# A minibinder against a helix and its neighbouring loops

A protein surface that mixes nonpolar side chains, charges and exposed backbone poses a chemical problem: a binder must cover it while compensating the polar groups that lose contact with water. Here that surface belongs to a GTP cyclohydrolase 1 type 2 homolog from Oscillospiraceae.

Target sequence: MYTAGEVYAFIEEIAPFRLQESYDNSGLCVGNKGRKADKILLSLDCTIDVAREAADTGADLIVTHHPVIFRGIKKLDPDSVVGVLVRNDISVISAHTNFDSAVMNDILCKKLGLTPIDCIAEENGAKMGCICEQRGVTAEALADICKEKLGCPTVRYDKANDGLLKRIAVCSGSGGSFLGEVLSKGCDGYITGDVKHDIFVDAYNAGLVVFDAGHFYTEDIFCEYMQGLLKERFPDADISIAKSSGDVVVWHK

Starting binder: QSYIFQLAVRLNGGLRRGEITADEKARQVMDAYREGRLTPFEARFLLRHAQSRDDTDEVRAALREVQ

The two are predicted to dock like this:
């Protein structure tokens, strides 16, 4: 029998919880460390569908990237996501911005065929994003690579540069706020998600090609990576990726 | 906004409107670089953008000078 505390300690080794941003809620936010953890379900997000799948299949623990409790709760509805988890004795551990700092962006770069040589930003030992160099790729070719490797239905990018992009920044999730840092690092291209219109306009004016590959698709690699590590460490546990794991956003053509 | 952002916007705007050439952009970038107002990374970024608009001998020479 494995416990949630043992899984928590292992995740601490991979991506120390102290690396999380001050606004974050990474850790064991539902359940306690003494709870059983022999059947583990992985998902990027713990949606109502994932919580119900966990209950229906008898999962003991869900491991997510995004915290199931991010903002404080003033009321607890028994039919809410958290309500379903508590009623069914299901624990949740999240590795969010600590995982972004220690692991996520490196494995994202590897999946894209890019080799990190620096980070975009670093504060108090917590690194964020990656800077990569390569021989040269057009914006169109790099967008095609994102679609092929990440599975995103489409990629948006600004038309600032139709030449070869050589110095590429990468930040999983929603990295638009790092535009200034990316420019100061001398990047030609920047792959992230959730890019707002004003960030595209600023990047276009500055000559930087920003790519929006979709928040979900830049982070979904979490599940496969974590499954491999957990299976190695907890070989007698049943560790699977939730069948209902997926982007909640529809990309209509 | 940072110096690199403000310089990039000004030079790119002029280049798009045909008010300056890629060679003119490269010369202004190199002046800023030699005066210590740009890092090598920032200078190369601006020069590669100029190169994407017009891949001239002068732009290539500027790129070779920046370490």
């Amino acid at each position: 029998m494995y416990t949630a505390g043992e899984v928590y300690a292992f995740i601490e080794e991979i991506a120390p919880f102290r690396l999380q941003e001050s606004y974050d809620n990474s850790g064991l936010c539902v359940g306690n460390k003494g709870r059983k953890a022999d059947k583990i379900l992985l998902s990027l997000d713990c949606t109502i569908d994932v919580a119900r799948e966990a209950a229906d299949t008898g999962a003991d623990l869900i491991v997510t990237h995004h915290p199931v409790i991010f903002r404080g709760i003033k009321k607890l509805d028994p039919d809410s996501v958290v309500g379903v988890l508590v009623r069914n004795d299901i624990s949740v551990i999240s590795a969010h911005t600590n995982f972004d700092s220690a692991v996520m962006n490196d494995i994202l770069c590897k999946k894209l065929g890019l080799t990190p040589i620096d980070c975009i930003a670093e504060e108090n030992g917590a690194k964020m994003g990656c800077i990569c160099e390569q021989r040269g790729v057009t914006a169109e070719a790099l967008a095609d690579i994102c679609k092929e490797k990440l599975g995103c239905p489409t990629v948006r990018y600004d038309k600032a540069n139709d030449g070869l992009l050589k110095r590429i920044a990468v930040c999983s999730g929603s990295g638009g706020s790092f535009l200034g840092e990316v420019l100061s690092k001398g990047c030609d291209g920047y792959i992230t998600g959730d890019v707002k219109h004003d960030i595209f306009v600023d990047a276009y004016n500055a000559g930087l090609v920003v790519f929006d590959a979709g928040h979900f698709y830049t982070e979904d690699i979490f599940c496969e990576y974590m499954q491999g590590l957990l299976k190695e460490r907890f070989p007698d546990a049943d560790i699977s990726i939730a069948k209902s794991s997926g982007d909640v956003v529809v990309w209509h053509k | 906004q940072s110096y690199i952002f403000q310089l990039a916007v000004r030079l790119n705007g002029g280049l798009r409107r045909g008010e300056i050439t890629a060679d003119e952009k490269a010369r202004q970038v190199m002046d800023a670089y030699r005066e210590g107002r740009l890092t090598p990374f920032e200078a190369r970024f601006l020069l590669r953008h100029a190169q994407s608009r017009d891949d001239t001998d002068e732009v290539r020479a500027a790129l070779r000078e920046v370490q």

All structures and binding effects here come from computation, not measurement. Each step is compared with the parent sequence, the best design so far. The binder has 67 residues, and every residue numbered 160 or above is the target's.

## The faces of binder helices 1 and 3

Step 1. Predicted binding under Q1→H, A8→V, V9→I and F45→M is severely impaired. In the parent, Q1 has no stable partner, A8 and V9 rest on target A206 and N205, and F45 covers L183 and the loops around G186 and G207. The variant cannot be placed reliably. Flexible methionine may replace the ring poorly, or the larger helix 1 residues may crowd the target. The parent stays.

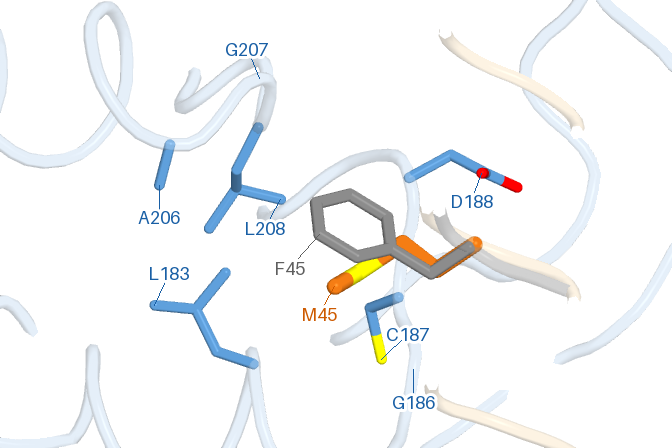
F45→M overlaid on the parent pose near target L183, G186 and G207, with the old side chain gray, the new one orange and target residues blue. Each close-up shows one of several predicted models, with close polar atoms joined by dashes; the text counts only contacts that most of the models share.

Step 2. If I4→V, V9→I, N12→D and F45→Y are applied, binding is expected to go down sharply. No dependable pose emerges, and the set is dropped. Parent I4 touches L183, while N12 hydrogen-bonds to the backbone of N205 and A206. Aspartate lacks that amide donor, and tyrosine adds a hydroxyl to a packed site. Either could contribute, but neither is isolated.

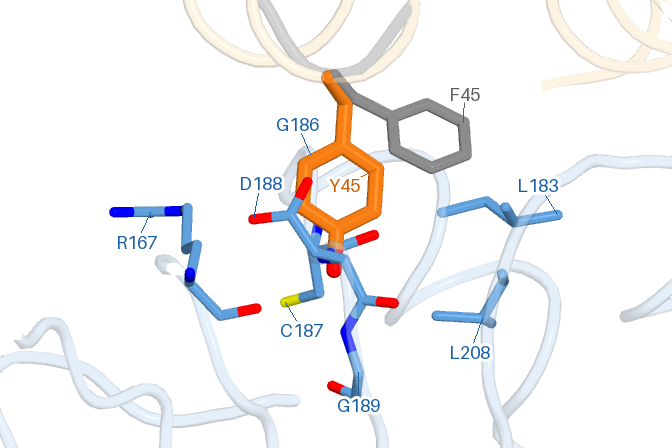
F45→Y overlaid on the parent pose near target L183, G186, C187 and D188.

Step 3. On helix 3, F41→D strengthens predicted binding. Phenylalanine lies against target R167, whereas aspartate forms a salt bridge with it. A complementary charge apparently suits this arginine better than a ring does, even though F45 loses its contact with L208. D41 enters the parent sequence.

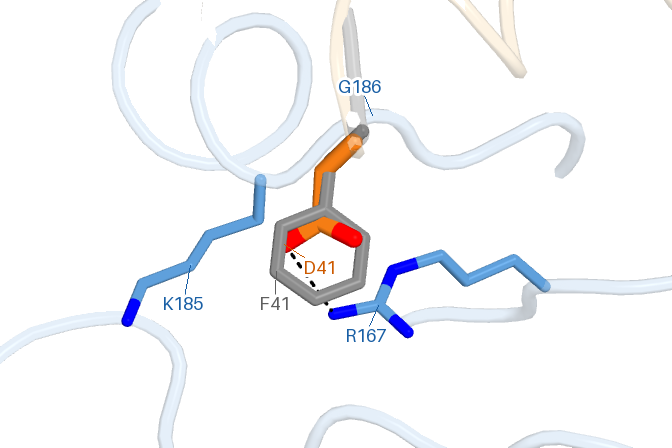
F41→D beside target R167, K185 and G186.

Step 4. Together, A8→G, N12→A, R16→K and R48→T greatly weaken modelled binding. Parent N12 bonds to the A206 backbone, R16 to the Y204 backbone, and R48 pairs with D188. The variant has no reliable pose. Shorter side chains plausibly forfeit these links, and glycine may loosen helix 1, but the effects cannot be separated. None is kept.

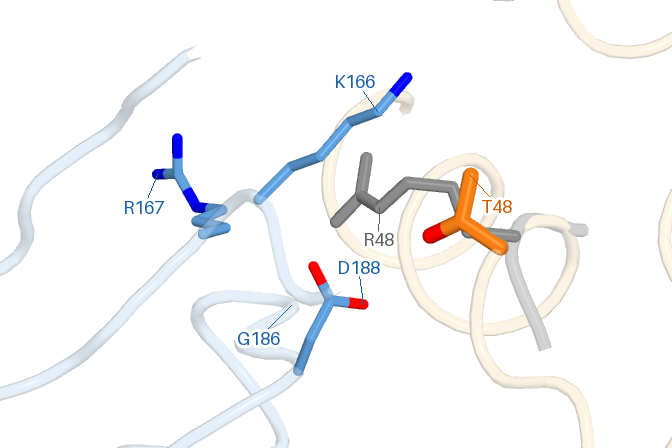
R48→T overlaid on the parent pose near target K166, G186 and D188.

Step 5. Computed binding under I4→W, R16→S, F45→L and R48→H is heavily impaired, and the parent stands. The binder's placement is again uncertain. Tryptophan adds bulk where I4 only grazes L183 and S184, while the other substitutions remove the ring over the target loops and the arginines reaching Y204 and D188. Any of these could be costly.

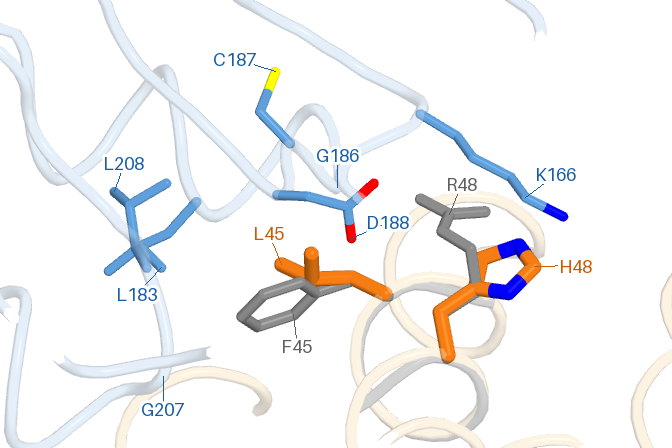
F45→L and R48→H overlaid on the parent pose near target K166, L183, G186 and D188.

## Around target L183 and D202

Step 6. If F45→Q is applied, predicted binding goes down. The ring spans L183, G186, C187, D188 and G207, whereas glutamine lies against G186 alone and hydrogen-bonds to the G207 backbone. Glycines leave the backbone accessible to a flat side chain, and the new bond apparently cannot repay the lost packing. F45 stays.

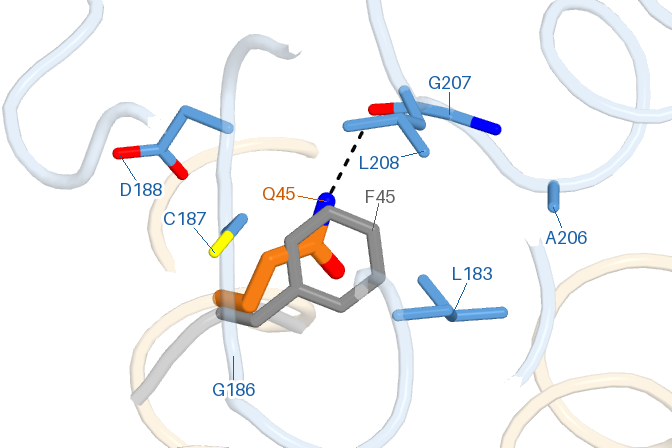
F45→Q among target L183, G186, C187, D188 and G207.

Step 7. On helix 1, I4→L greatly weakens modelled binding. Leucine settles against L183, which isoleucine only brushes. Elsewhere F5 loses L183, F45 trades D188 for L208, R48 loses K166 and D41 gains K185. Moving the side chain's branch point seems to shift the whole interface, so a closer local contact need not help. I4 stays.

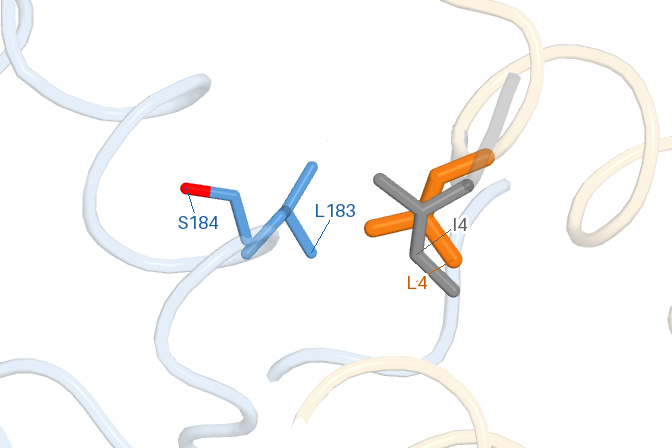
I4→L beside target L183 and S184.

Step 8. The combination Q1→H, F5→Y, T39→S and S52→N improves predicted binding. Y5 retains the ring's contacts with L183, D202 and A206 and adds a hydrogen bond to D202. N52 keeps serine's bond to N161, and its longer amide also reaches G163 and bonds to the L164 backbone. H1 only skims D202, and S39, like threonine, skims S184. Y5 and N52 look the likeliest contributors, though neither is tested alone. All four are carried forward.

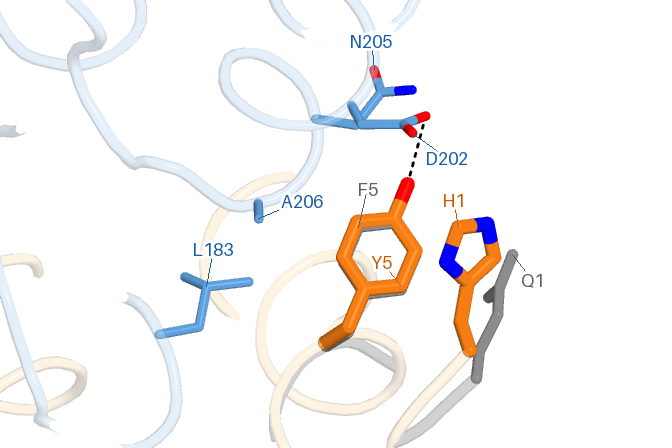
F5→Y and Q1→H near target L183, D202, N205 and A206.

## Binder helix 2 and the target's charged patch

Step 9. Predicted binding under E35→A is essentially preserved. Neither side chain at this helix 2 position makes lasting contact with the target, which probably explains the indifference. The parent keeps E35.

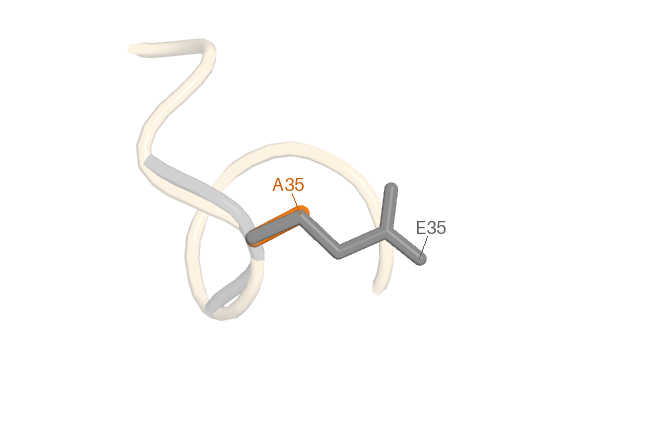
E35→A, with no target residue close enough to draw.

Step 10. If A8→G, V9→Q, D41→S and E42→P are applied, binding is expected to fall steeply. In the parent, A8 and V9 cover A206, D41 pairs with R167, and E42 leans on S184. The variant finds no trustworthy pose and is discarded. Serine cannot form the salt bridge, and glycine and proline may destabilize both contact helices.

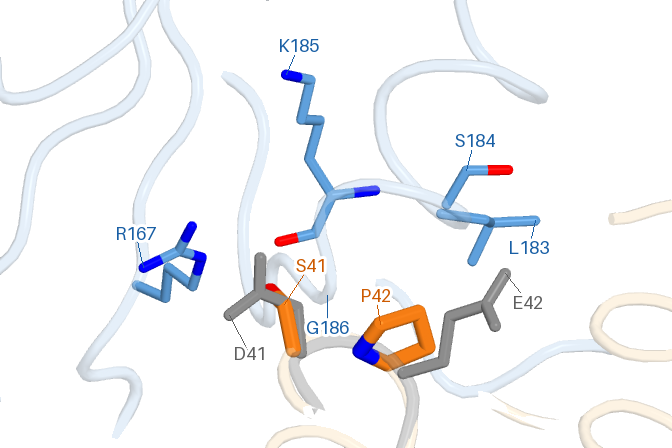
D41→S and E42→P overlaid on the parent pose near target R167, S184 and K185.

Step 11. On helix 3, R48→E sharply weakens computed binding. Arginine lies along K166, hydrogen-bonds to the G186 backbone and forms a salt bridge with D188. Glutamate loses these interactions and puts a negative charge near D188, while binder R44 ends up near the similarly positive R167. Lost attraction and new repulsion probably combine. R48 stays.

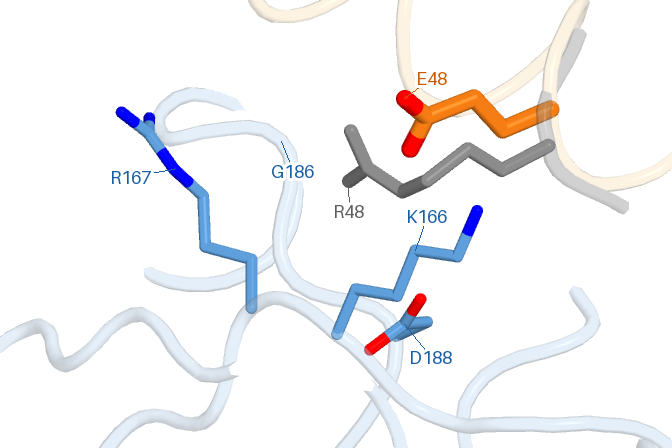
R48→E beside target K166, R167, G186 and D188.

Step 12. K25→H improves predicted binding. Neither residue at this helix 2 position engages the target steadily. Elsewhere R16 gains a hydrogen bond to Y204 and H49 comes against N161. The effect may be indirect, and the contacts do not reveal how it arises. H25 joins the parent sequence.

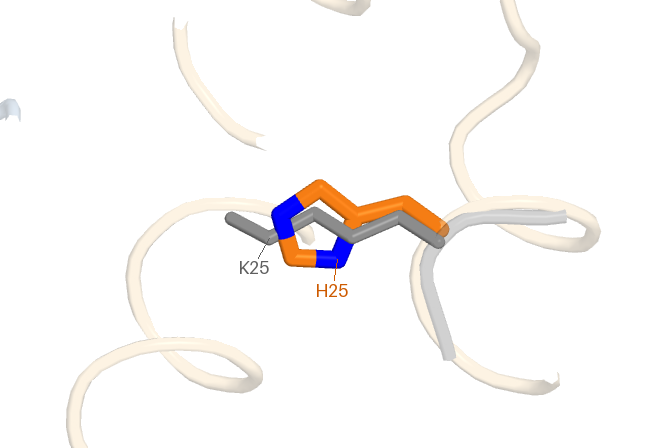
K25→H, with no target residue close enough to draw.

Step 13. Modelled binding under E35→A, now alongside H25, is about unchanged. Position 35 still has no persistent target partner before or after, and glutamate is retained.

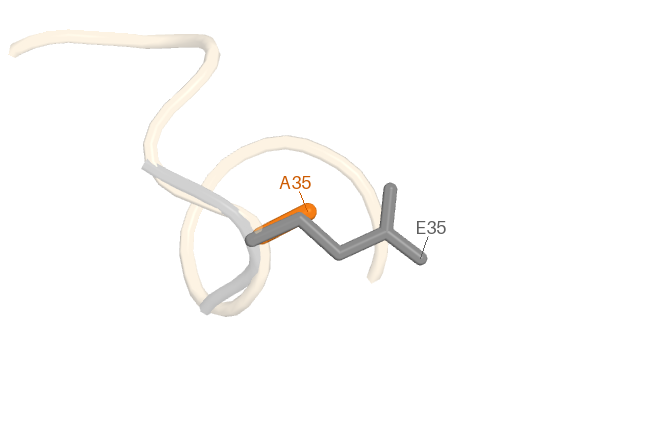
E35→A, with no target residue near enough to appear.

## Along the target helix bearing Y204

Step 14. If R16→L is applied, predicted binding drops steeply. From helix 1, arginine both lies against Y204 and hydrogen-bonds to it. Leucine scarcely reaches the tyrosine, and V9 also loses A206. This aromatic partner seems to need length and a polar tip more than hydrophobicity alone. R16 stays.

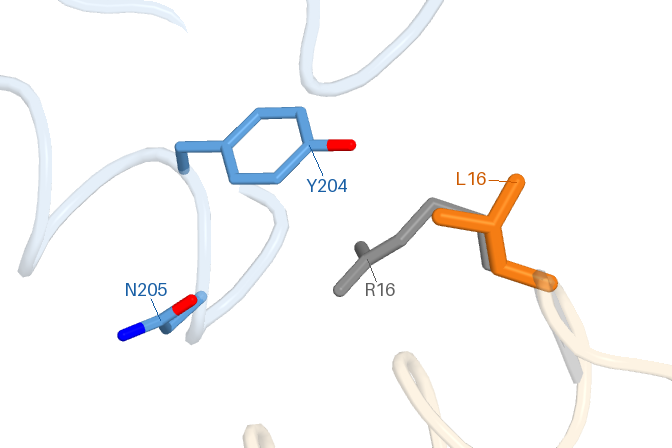
R16→L beside target Y204 and N205.

Step 15. On helix 1, Q6→R leaves computed binding about as it is. Although next to Y5 in sequence, neither side chain holds a target contact, so the added charge presumably finds no partner. Q6 remains.

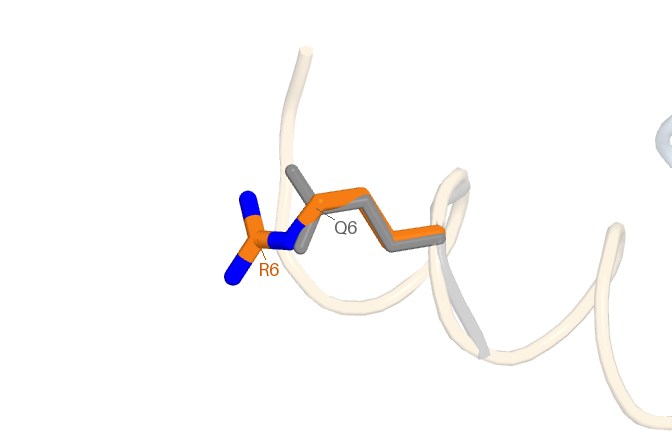
Q6→R, with no target residue close enough to draw.

Step 16. Together, I4→L, Y5→F, D41→E and N52→S greatly weaken predicted binding. L4 still meets L183, but F5 loses it, as in step 7, and V9 loses A206. E41 rests on K185 instead of pairing with R167, and S52 keeps only the N161 bond. I4→L is damaging alone in step 7 and may explain much of this loss, leaving the others' shares uncertain. The parent stands.

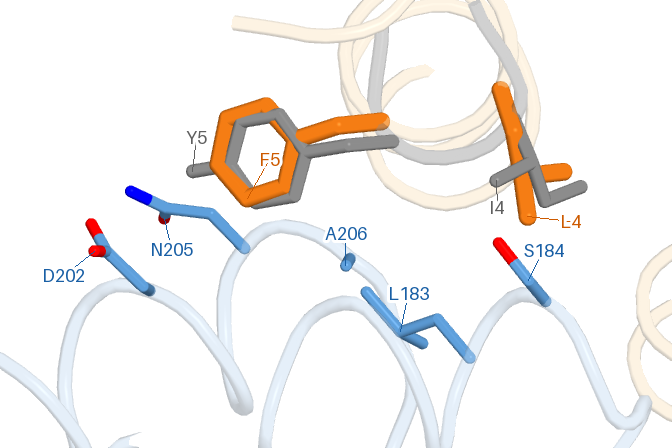
Y5→F and I4→L near target L183, S184, D202 and A206.

## The whole interface

The best design carries Q1→H, F5→Y, K25→H, T39→S, F41→D and S52→N. It is predicted to bind far better than the start, with a confidently modelled interface.

Final binder: HSYIYQLAVRLNGGLRRGEITADEHARQVMDAYREGRLSPDEARFLLRHAQNRDDTDEVRAALREVQ

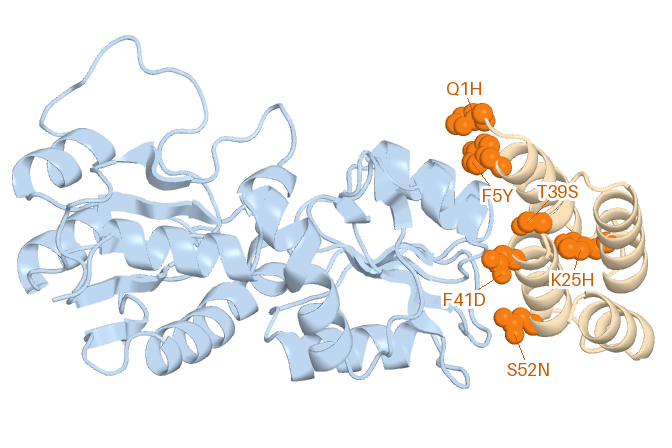
The final complex, with the target pale blue, the binder pale orange and side chains that differ from the start as orange spheres.

On binder helix 3, the predictions favor phenylalanine at 45 over the target's glycine-containing loops, flanked by matched charges: aspartate at 41 for R167 and arginine at 48 for D188. On helix 1, they favor isoleucine at 4 beside L183 and a long, hydrogen-bonding arginine at 16 against Y204. Support for tyrosine at 5, small nonpolar residues at 8 and 9, and backbone-binding asparagines at 12 and 52 comes only from grouped substitutions. Histidine at 25 is favored without direct contact, while positions 6 and 35 tolerate the substitutions tried.

The predictions argue against reversing the charge at 48, exchanging the ring at 45 for an amide, and placing leucine at 4 or 16. Glycine and proline in the contact helices are also suspect, though never tested alone.